What the type I restriction modification DNA specificity domain-containing protein asks of a small binder

The target is a type I restriction modification DNA specificity domain-containing protein, and the sequence shown may be one domain of it.

Target sequence: MGDIADVTKLAGFEFTEHVVYSDEGNIIALRGLNIKNGQLILDDVKYIDGSNFSKLSRSKLFINDIMFTYVGTVGEVAIIKENDRFYLAPNVSRIRVKSDDSPKFISHYMRTDNFKNKVIFPLIATSSQPALSMENIRKFTINIPINREEQDCLAKYFDSLDHLITLHQRKIDKIKNMKKAMLDQMFI

Starting binder sequence: DEKPTPEETARAIAIADRAFGNLIDAIKEYLEYGDRAEAGLDRAADNFVEAIREHFPQKIVTL

A model of the two together, with the target as the first chain:
Amino acid sequence: MGDIADVTKLAGFEFTEHVVYSDEGNIIALRGLNIKNGQLILDDVKYIDGSNFSKLSRSKLFINDIMFTYVGTVGEVAIIKENDRFYLAPNVSRIRVKSDDSPKFISHYMRTDNFKNKVIFPLIATSSQPALSMENIRKFTINIPINREEQDCLAKYFDSLDHLITLHQRKIDKIKNMKKAMLDQMFI
Amino acid sequence: DEKPTPEETARAIAIADRAFGNLIDAIKEYLEYGDRAEAGLDRAADNFVEAIREHFPQKIVTL
Repeated sequence: MGDIADVTKLAGFEFTEHVVYSDEGNIIALRGLNIKNGQLILDDVKYIDGSNFSKLSRSKLFINDIMFTYVGTVGEVAIIKENDRFYLAPNVSRIRVKSDDSPKFISHYMRTDNFKNKVIFPLIATSSQPALSMENIRKFTINIPINREEQDCLAKYFDSLDHLITLHQRKIDKIKNMKKAMLDQMFI
Repeated sequence: DEKPTPEETARAIAIADRAFGNLIDAIKEYLEYGDRAEAGLDRAADNFVEAIREHFPQKIVTL
């Protein structure tokens, strides 16, 4: 990971000195709870619009930045899909690919059970606390296609599968909600 | 010398696209017919994996 990407986290001191949290706004500080199952989960977010952004340039996130939770629930991954919306908060690391390799493919690879079981879990098991250092993350090895075009091709395939999964999950959720609603109305 | 030529890359992607299309078709059959289509889904998934392993050469990188 350190050969092909810049890996960083936000120092808690720097963040707490310059950040003003609010419950309303447009600019979001991404915490570990906002990263799950390859997605950004934005139901419970902290906004930072009132913050001193001149001191927060290191934590600004851009399209194709990979989010990785390094403490708490270790190993959750998501990719940034829009600019000018997101900043790092503590407990989440940013992996920014600097090589010509595909961030989208890498984010899919890092979500696999094989990667979690062979790379992440062994490092946690040897740690005194369930956390990974930036040095640990920089030592991650991954197996990828040689050509960028092939990496992009695979990323598109797995995006298509994720889309199919999401569509069918919405149908399942609708039926679950209908069941709950019917029971609630029948037996008041 | 393991890097494929542009022609080899285009051919590899065409093979992968065909195998993925077959996988999508098999997924749709499975969603329609359930267990009766499971063997076809498993075969299509295996074929797709083999197409990638055979035609997309790999490298190991350190983050």

Every structure and every change in binding described here is computed by a model that judges predicted interfaces; nothing has been measured.

Trial 1. What happens when the starting design, the first reference, takes I52F + L63V, one substitution in helix 2 and one at the binder's C-terminal end?

Result: The predicted effect is negative, and the reference stays as it is. Phe52 still packs on the target's Leu154, as Ile52 did. Val63 keeps the backbone hydrogen bonds of Leu63 and its packing on Met1 and Phe140, but trades contact with Ile4 and Met110 for Ile142. A likely reason is that the shorter valine fills the greasy pocket less well, though the two substitutions are not separated.

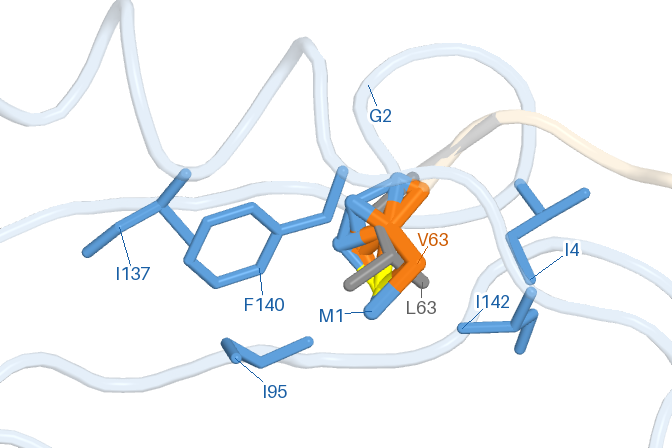
Close-up of L63V, with the old side chain gray, the new one orange, and target residues Met1, Gly2, Ile4, Ile95, Ile137, Phe140 and Ile142 blue. Each close-up shows one of several predicted models, with close polar atoms joined by dashes; the description keeps to bonds found in a majority of the models.

Trial 2. What does A16W do, placing a large aromatic ring in helix 1 where the reference has a small alanine?

Result: It is expected to be a weaker binder, so the reference is unchanged. Ala16 packs on the target's Tyr157; Trp16 does too, and adds Glu150. Elsewhere, binder Thr9 gains a hydrogen bond to Glu150 and Phe56 touches Pro145, while Pro4 loses Asn147. The contact list alone does not explain the drop; perhaps the bulky ring is costly to fit in so small a space.

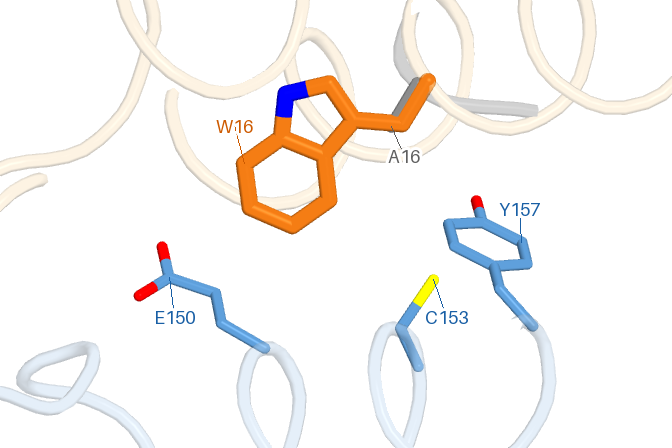
Close-up of A16W with target residues Glu150, Cys153 and Tyr157.

Trial 3. How does the reference respond to K3Y + P4N + L31H + F56N, which alter two residues near the N-terminus, one in helix 1 and one in the loop after helix 2?

Result: Predicted affinity falls, and the reference is kept. Tyr3 loses the packing Lys3 had on the target's Ile146, and Asn4 only grazes Asn147, where Pro4 packed. His31 still sits against His168. Asn56 keeps Glu150 but gives up the Cys153 and Leu154 that Phe56 covered, and Pro57 loses its packing on Ile146. Asparagine is probably too polar to replace phenylalanine there, but four changes came together and none can be blamed alone.

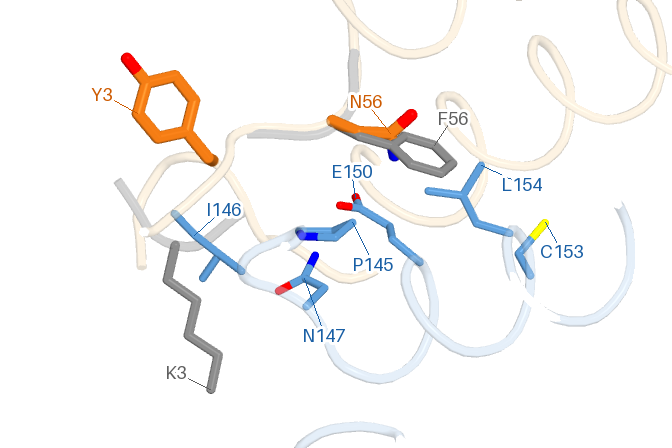
Close-up of F56N and K3Y with target residues Pro145, Ile146, Asn147, Glu150, Cys153 and Leu154.

Trial 4. Can the reference accept E2D + I13W, a shortened acid near the N-terminus and a tryptophan in helix 1?

Result: The modelled interface deteriorates badly, and the reference stands. In the reference, Glu2 makes only marginal contact with the target's Ile146, whereas Ile13 packs on Glu149 and Cys153. With both changes the model no longer settles on a way of binding, so there are no new contacts to read. Tryptophan's size at position 13 is a plausible cause, though not an isolated one.

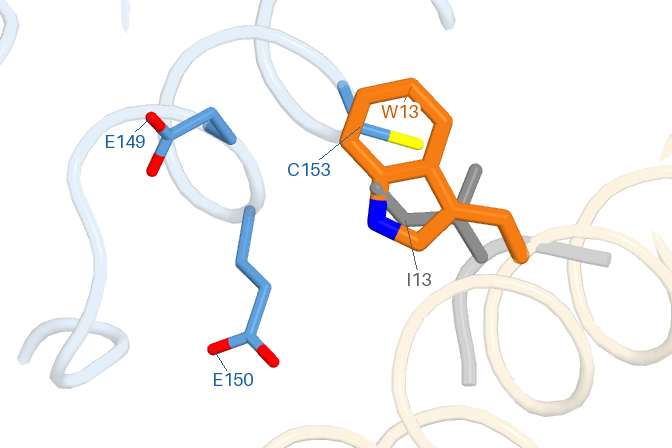
Close-up of I13W with target residues Glu149, Glu150 and Cys153.

Trial 5. What comes of A12V + F20Y + I24F + V61T, three substitutions along helix 1 and one in the binder's strand?

Result: Predicted affinity hardly moves, and the reference is not replaced. Val12 remains marginal, like Ala12. Tyr20 keeps packing on the target's Tyr157 and Leu161 and hydrogen-bonds to Ser160 and to the backbone of Tyr157. Phe24 packs on Leu164, which Ile24 merely brushed. Thr61 retains the backbone hydrogen bond to Ile142 and the packing on Ile4 and Ile142, but loses Ile144. Tyrosine's retained aromatic ring may help explain the tolerance at position 20.

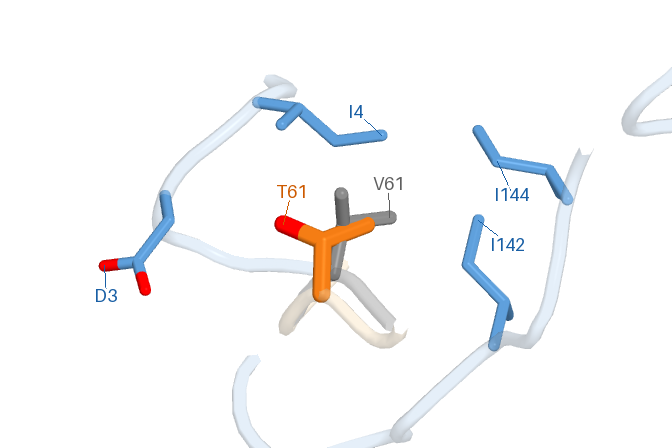
Close-up of V61T with target residues Asp3, Ile4, Ile142 and Ile144.

Trial 6. What does I60T alone do, swapping a greasy side chain for a polar one in the middle of the binder's strand?

Result: The predicted effect is positive, and this design becomes the new reference. Ile60 has only slight contact with the target's Thr141, Ile142 and Asn143; Thr60 forms a hydrogen bond to Asn143. Binder Gln58 loses its own hydrogen bond and packing there. The likely reason is that a polar side chain suits this polar neighbor better than isoleucine does.

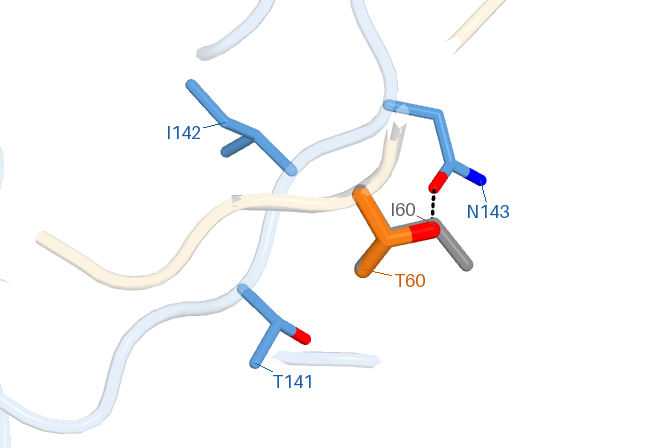
Close-up of I60T with target residues Thr141, Ile142 and Asn143.

Trial 7. How does the new reference take P4I + F20S + F48I + V61L, spread over the N-terminal loop, both helices and the strand?

Result: It is expected to be a far weaker binder, and the reference holds. Before the change, Pro4 packs on the target's Asn147, Phe20 on Tyr157, Ser160 and Leu161, Phe48 on Tyr157, and Val61 on Ile4, Ile142 and Ile144. Afterward no dependable binding arrangement is predicted. Losing two aromatic rings beside Tyr157 probably hurts, but the contributions cannot be separated.

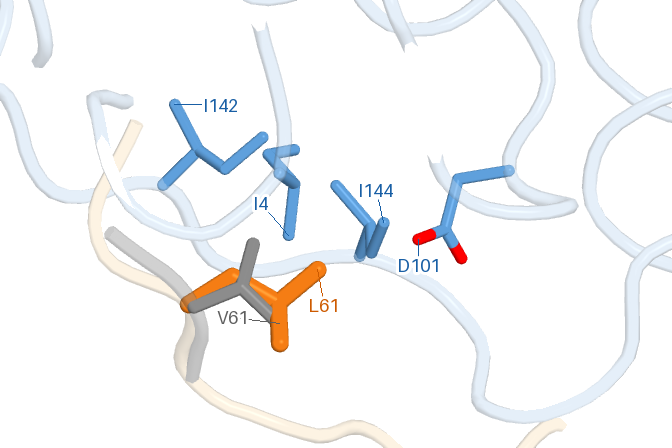
Close-up of V61L with target residues Ile4, Asp101, Ile142 and Ile144.

Trial 8. What follows from A16L + F56N, a larger greasy residue in helix 1 paired with a polar one in the loop after helix 2?

Result: Predicted affinity falls sharply, leaving the reference in place. Leu16 still packs on the target's Tyr157, as Ala16 did. Phe56 had covered Glu150, Cys153 and Leu154; Asn56 touches Pro145 instead. The loss of a large aromatic surface is the more visible change, although the pair does not prove which substitution matters.

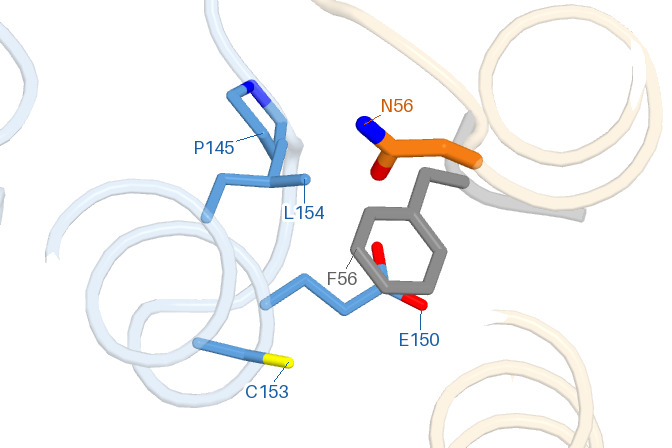
Close-up of F56N with target residues Pro145, Glu150, Cys153 and Leu154.

Trial 9. What if T9R + A16Q + F20K + L63Y bring long polar or charged side chains into helix 1 and a tyrosine to the C-terminal end?

Result: The predicted effect is strongly negative, so the reference remains. Its Thr9 hydrogen-bonds to the target's Asn147 and packs on Glu149, Ala16 and Phe20 pack on Tyr157, and Leu63 packs on Ile4, Ile95, Met110 and Phe140. None of this can be traced in the variant, whose placement on the target is unreliable. A charged lysine is a poor substitute for Phe20's greasy ring, which may be part of the reason.

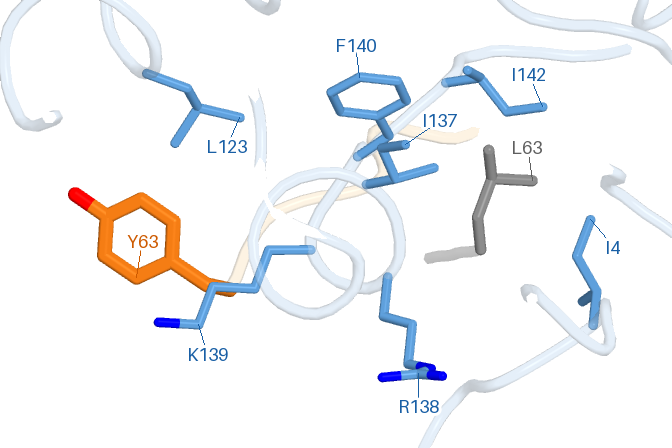
Close-up of L63Y, laid onto the earlier design's pose, with target residues Ile4, Leu123, Ile137, Arg138, Lys139, Phe140 and Ile142.

Trial 10. Does the reference tolerate L31P + H55F + F56Y + L63R, with a proline in helix 1, two aromatic residues around the end of helix 2 and a charge at the C-terminus?

Result: The modelled interface deteriorates severely, and the reference does not change. Leu31 had packed on the target's His168, Phe56 on Glu150, Cys153 and Leu154, and Leu63 on Ile4, Ile95, Met110 and Phe140, with His55 only near Glu150. The variant has no trustworthy predicted pose. Proline tends to break helices and arginine is charged where leucine was greasy; either could contribute.

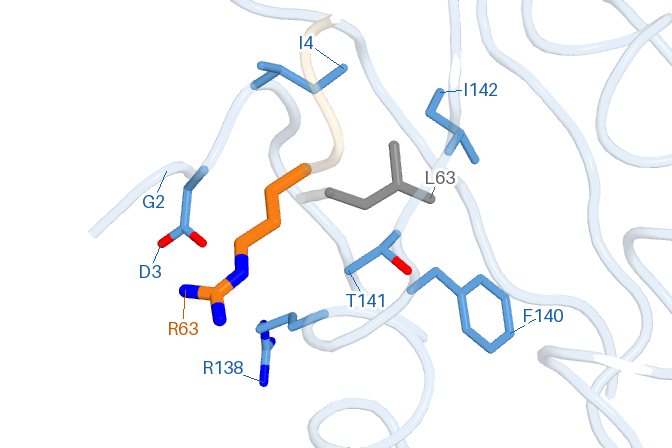
Close-up of L63R, laid onto the earlier design's pose, with target residues Gly2, Asp3, Ile4, Arg138, Phe140, Thr141 and Ile142.

Trial 11. What is the effect of A16M + I24D, both in helix 1?

Result: The predicted effect is essentially neutral, and the reference is retained. Met16 keeps the packing on the target's Tyr157, and its backbone adds a hydrogen bond to that residue. Asp24 gives up the faint contact Ile24 had with Leu161 and Leu164. Methionine's flexible, greasy chain may fit beside Tyr157 without much cost.

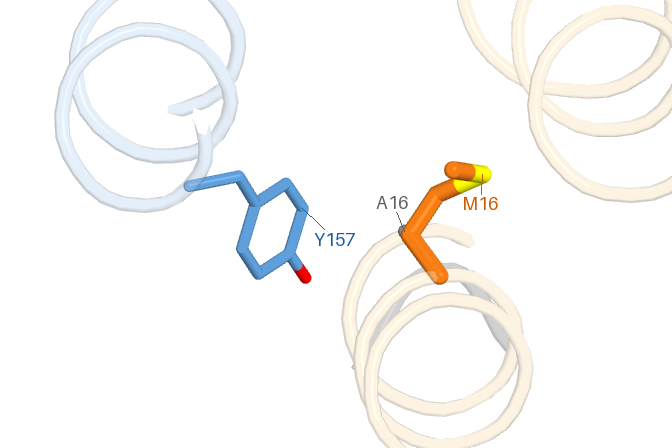
Close-up of A16M with target residue Tyr157.

Trial 12. What happens with D17S + I24Y, which shorten one helix 1 side chain and enlarge another?

Result: Predicted affinity falls, and the reference carries on. Asp17 bonds to the target's Tyr157 through both its backbone and its side chain; Ser17 keeps only the backbone hydrogen bond. Tyr24 gains packing on Leu161 and Leu164, but nearby Ile13, Ala16 and Phe20 lose contacts with Cys153, Tyr157 and Ser160 respectively. Serine's shorter side chain probably cannot replace aspartate's bond, though the pair leaves some doubt.

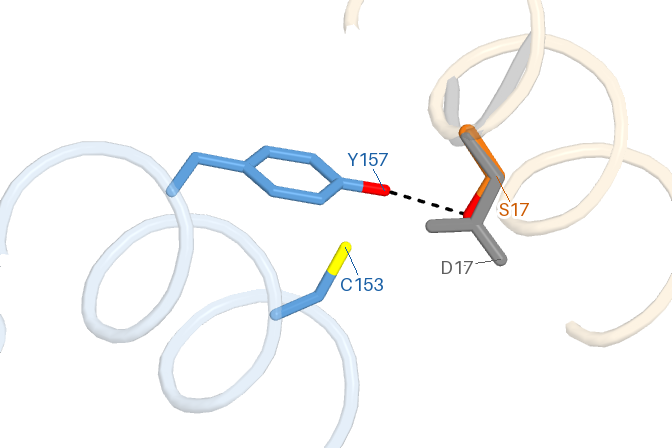
Close-up of D17S with target residues Cys153 and Tyr157.

Trial 13. What do P4S + Q58M do, one in the N-terminal loop and the other at the start of the strand?

Result: It is expected to be a stronger binder and becomes the reference. Ser4 hydrogen-bonds to the target's Asn147, where Pro4 only packed. Met58 keeps Gln58's contact with Ile144 and adds Pro145. Some contacts go: the hydrogen bonds from Thr9 to Asn147 and from Thr60 to Asn143, and Phe56's packing on Cys153. A polar partner for Asn147 and a greasy one for Ile144 and Pro145 make chemical sense, but the gain belongs to the pair.

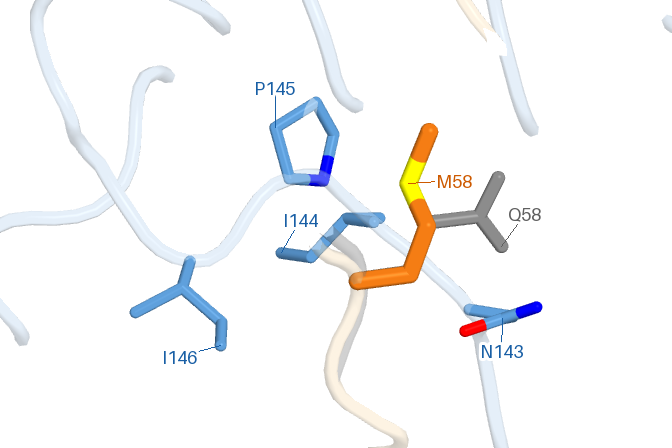
Close-up of Q58M with target residues Asn143, Ile144, Pro145 and Ile146.

Trial 14. How does that reference respond to T9V + K28F + K59R + V61T, two substitutions in helix 1 and two in the strand?

Result: Predicted affinity rises, and this design is carried forward. Val9 packs on the target's Asn147 and Glu149, and Phe28 packs on Leu164, where Lys28 had no lasting contact. Arg59 preserves Lys59's salt bridge with Asp101. Thr61 keeps Ile4 and Ile142 but loses Ile144. Elsewhere, Lys3 gains a salt bridge with Asp100. Phe28's new greasy contact is one plausible contributor among four changes.

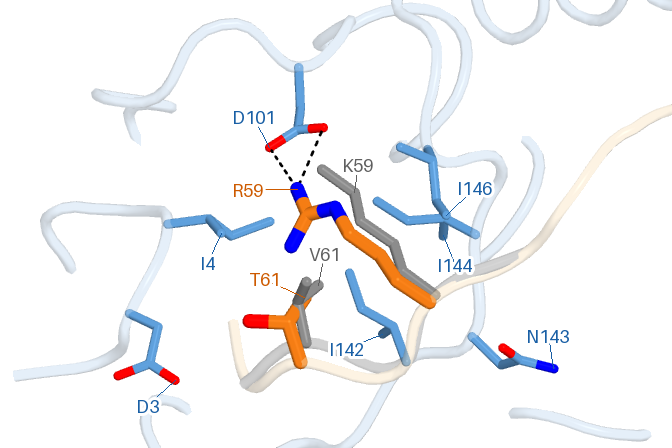
Close-up of K59R and V61T with target residues Asp3, Ile4, Asp101, Ile142, Asn143, Ile144 and Ile146.

Trial 15. Does A26G + D42E, one substitution in each helix, matter to the reference?

Result: No meaningful change is predicted, so the reference is kept. Neither position has a lasting target contact before or after, which fits the flat outcome.

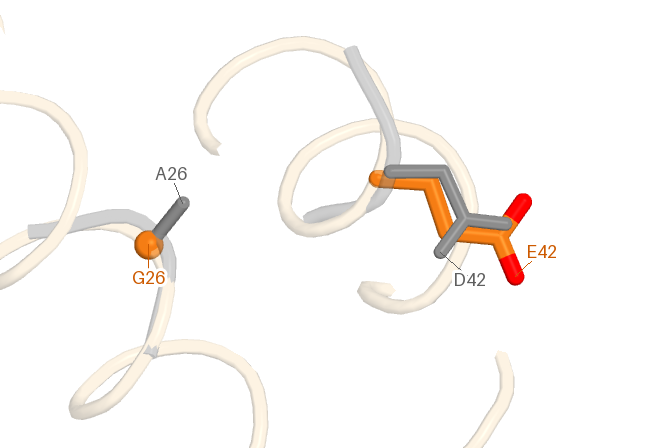
Close-up of A26G and D42E, with no target residue close enough to be drawn.

Trial 16. And if A26G is paired instead with E50R, which reverses a charge in helix 2?

Result: Predicted affinity is again about level, and the reference stays. Both residues lack steady contact with the target, so even a reversed charge has little nearby to act on.

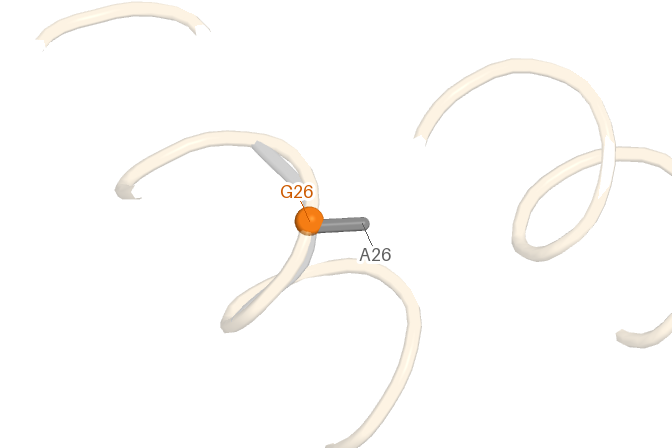
Close-up of A26G, with no target residue close enough to be drawn.

Which design comes out best overall? It is the one from trial 14, combining I60T, P4S + Q58M and T9V + K28F + K59R + V61T. It is predicted to bind far better than the starting design.

Best design sequence: DEKSTPEEVARAIAIADRAFGNLIDAIFEYLEYGDRAEAGLDRAADNFVEAIREHFPMRTTTL

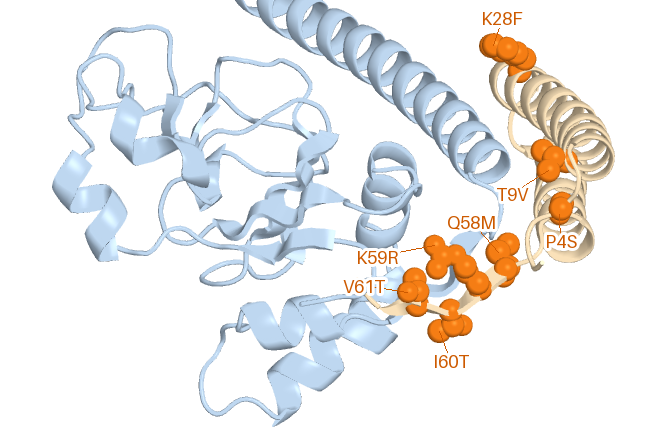
The whole final complex, with the target pale blue, the binder pale orange, and side chains that differ from the start shown as orange spheres.

What does this target want from a binder? Along helix 1, the predictions favor greasy side chains facing Tyr157, Leu161 and Leu164. Phe20 is best kept aromatic: tyrosine is tolerated in a group, while serine and lysine appear only in groups that collapse. Position 16 suits alanine, and methionine seems acceptable, but tryptophan alone is predicted to hurt. Ile13 and Asp17 look worth keeping, though their replacements were tested only in pairs.

In the loop after helix 2, Phe56 appears valuable against Glu150 and Leu154; every group that replaces it does worse. At the C-terminus, leucine at position 63 is favored over valine, tyrosine or arginine, again with the doubt that grouped changes bring.

Along the strand, the modelled complex favors a positive charge at position 59 for Asp101, a greasy residue at 58 for Ile144 and Pro145, and threonine at 60, the one gain here that rests on a single substitution. Threonine at 61 is compatible with good predicted binding. Near the N-terminus, a small polar residue at position 4 suits Asn147, and Lys3 can reach Asp100.

What is best avoided, then, is polar or charged replacement of the greasy anchors, oversized rings where helix 1 lies close to the target, and proline within that helix. Changes at positions 26, 42 and 50, away from the target, are predicted to matter little.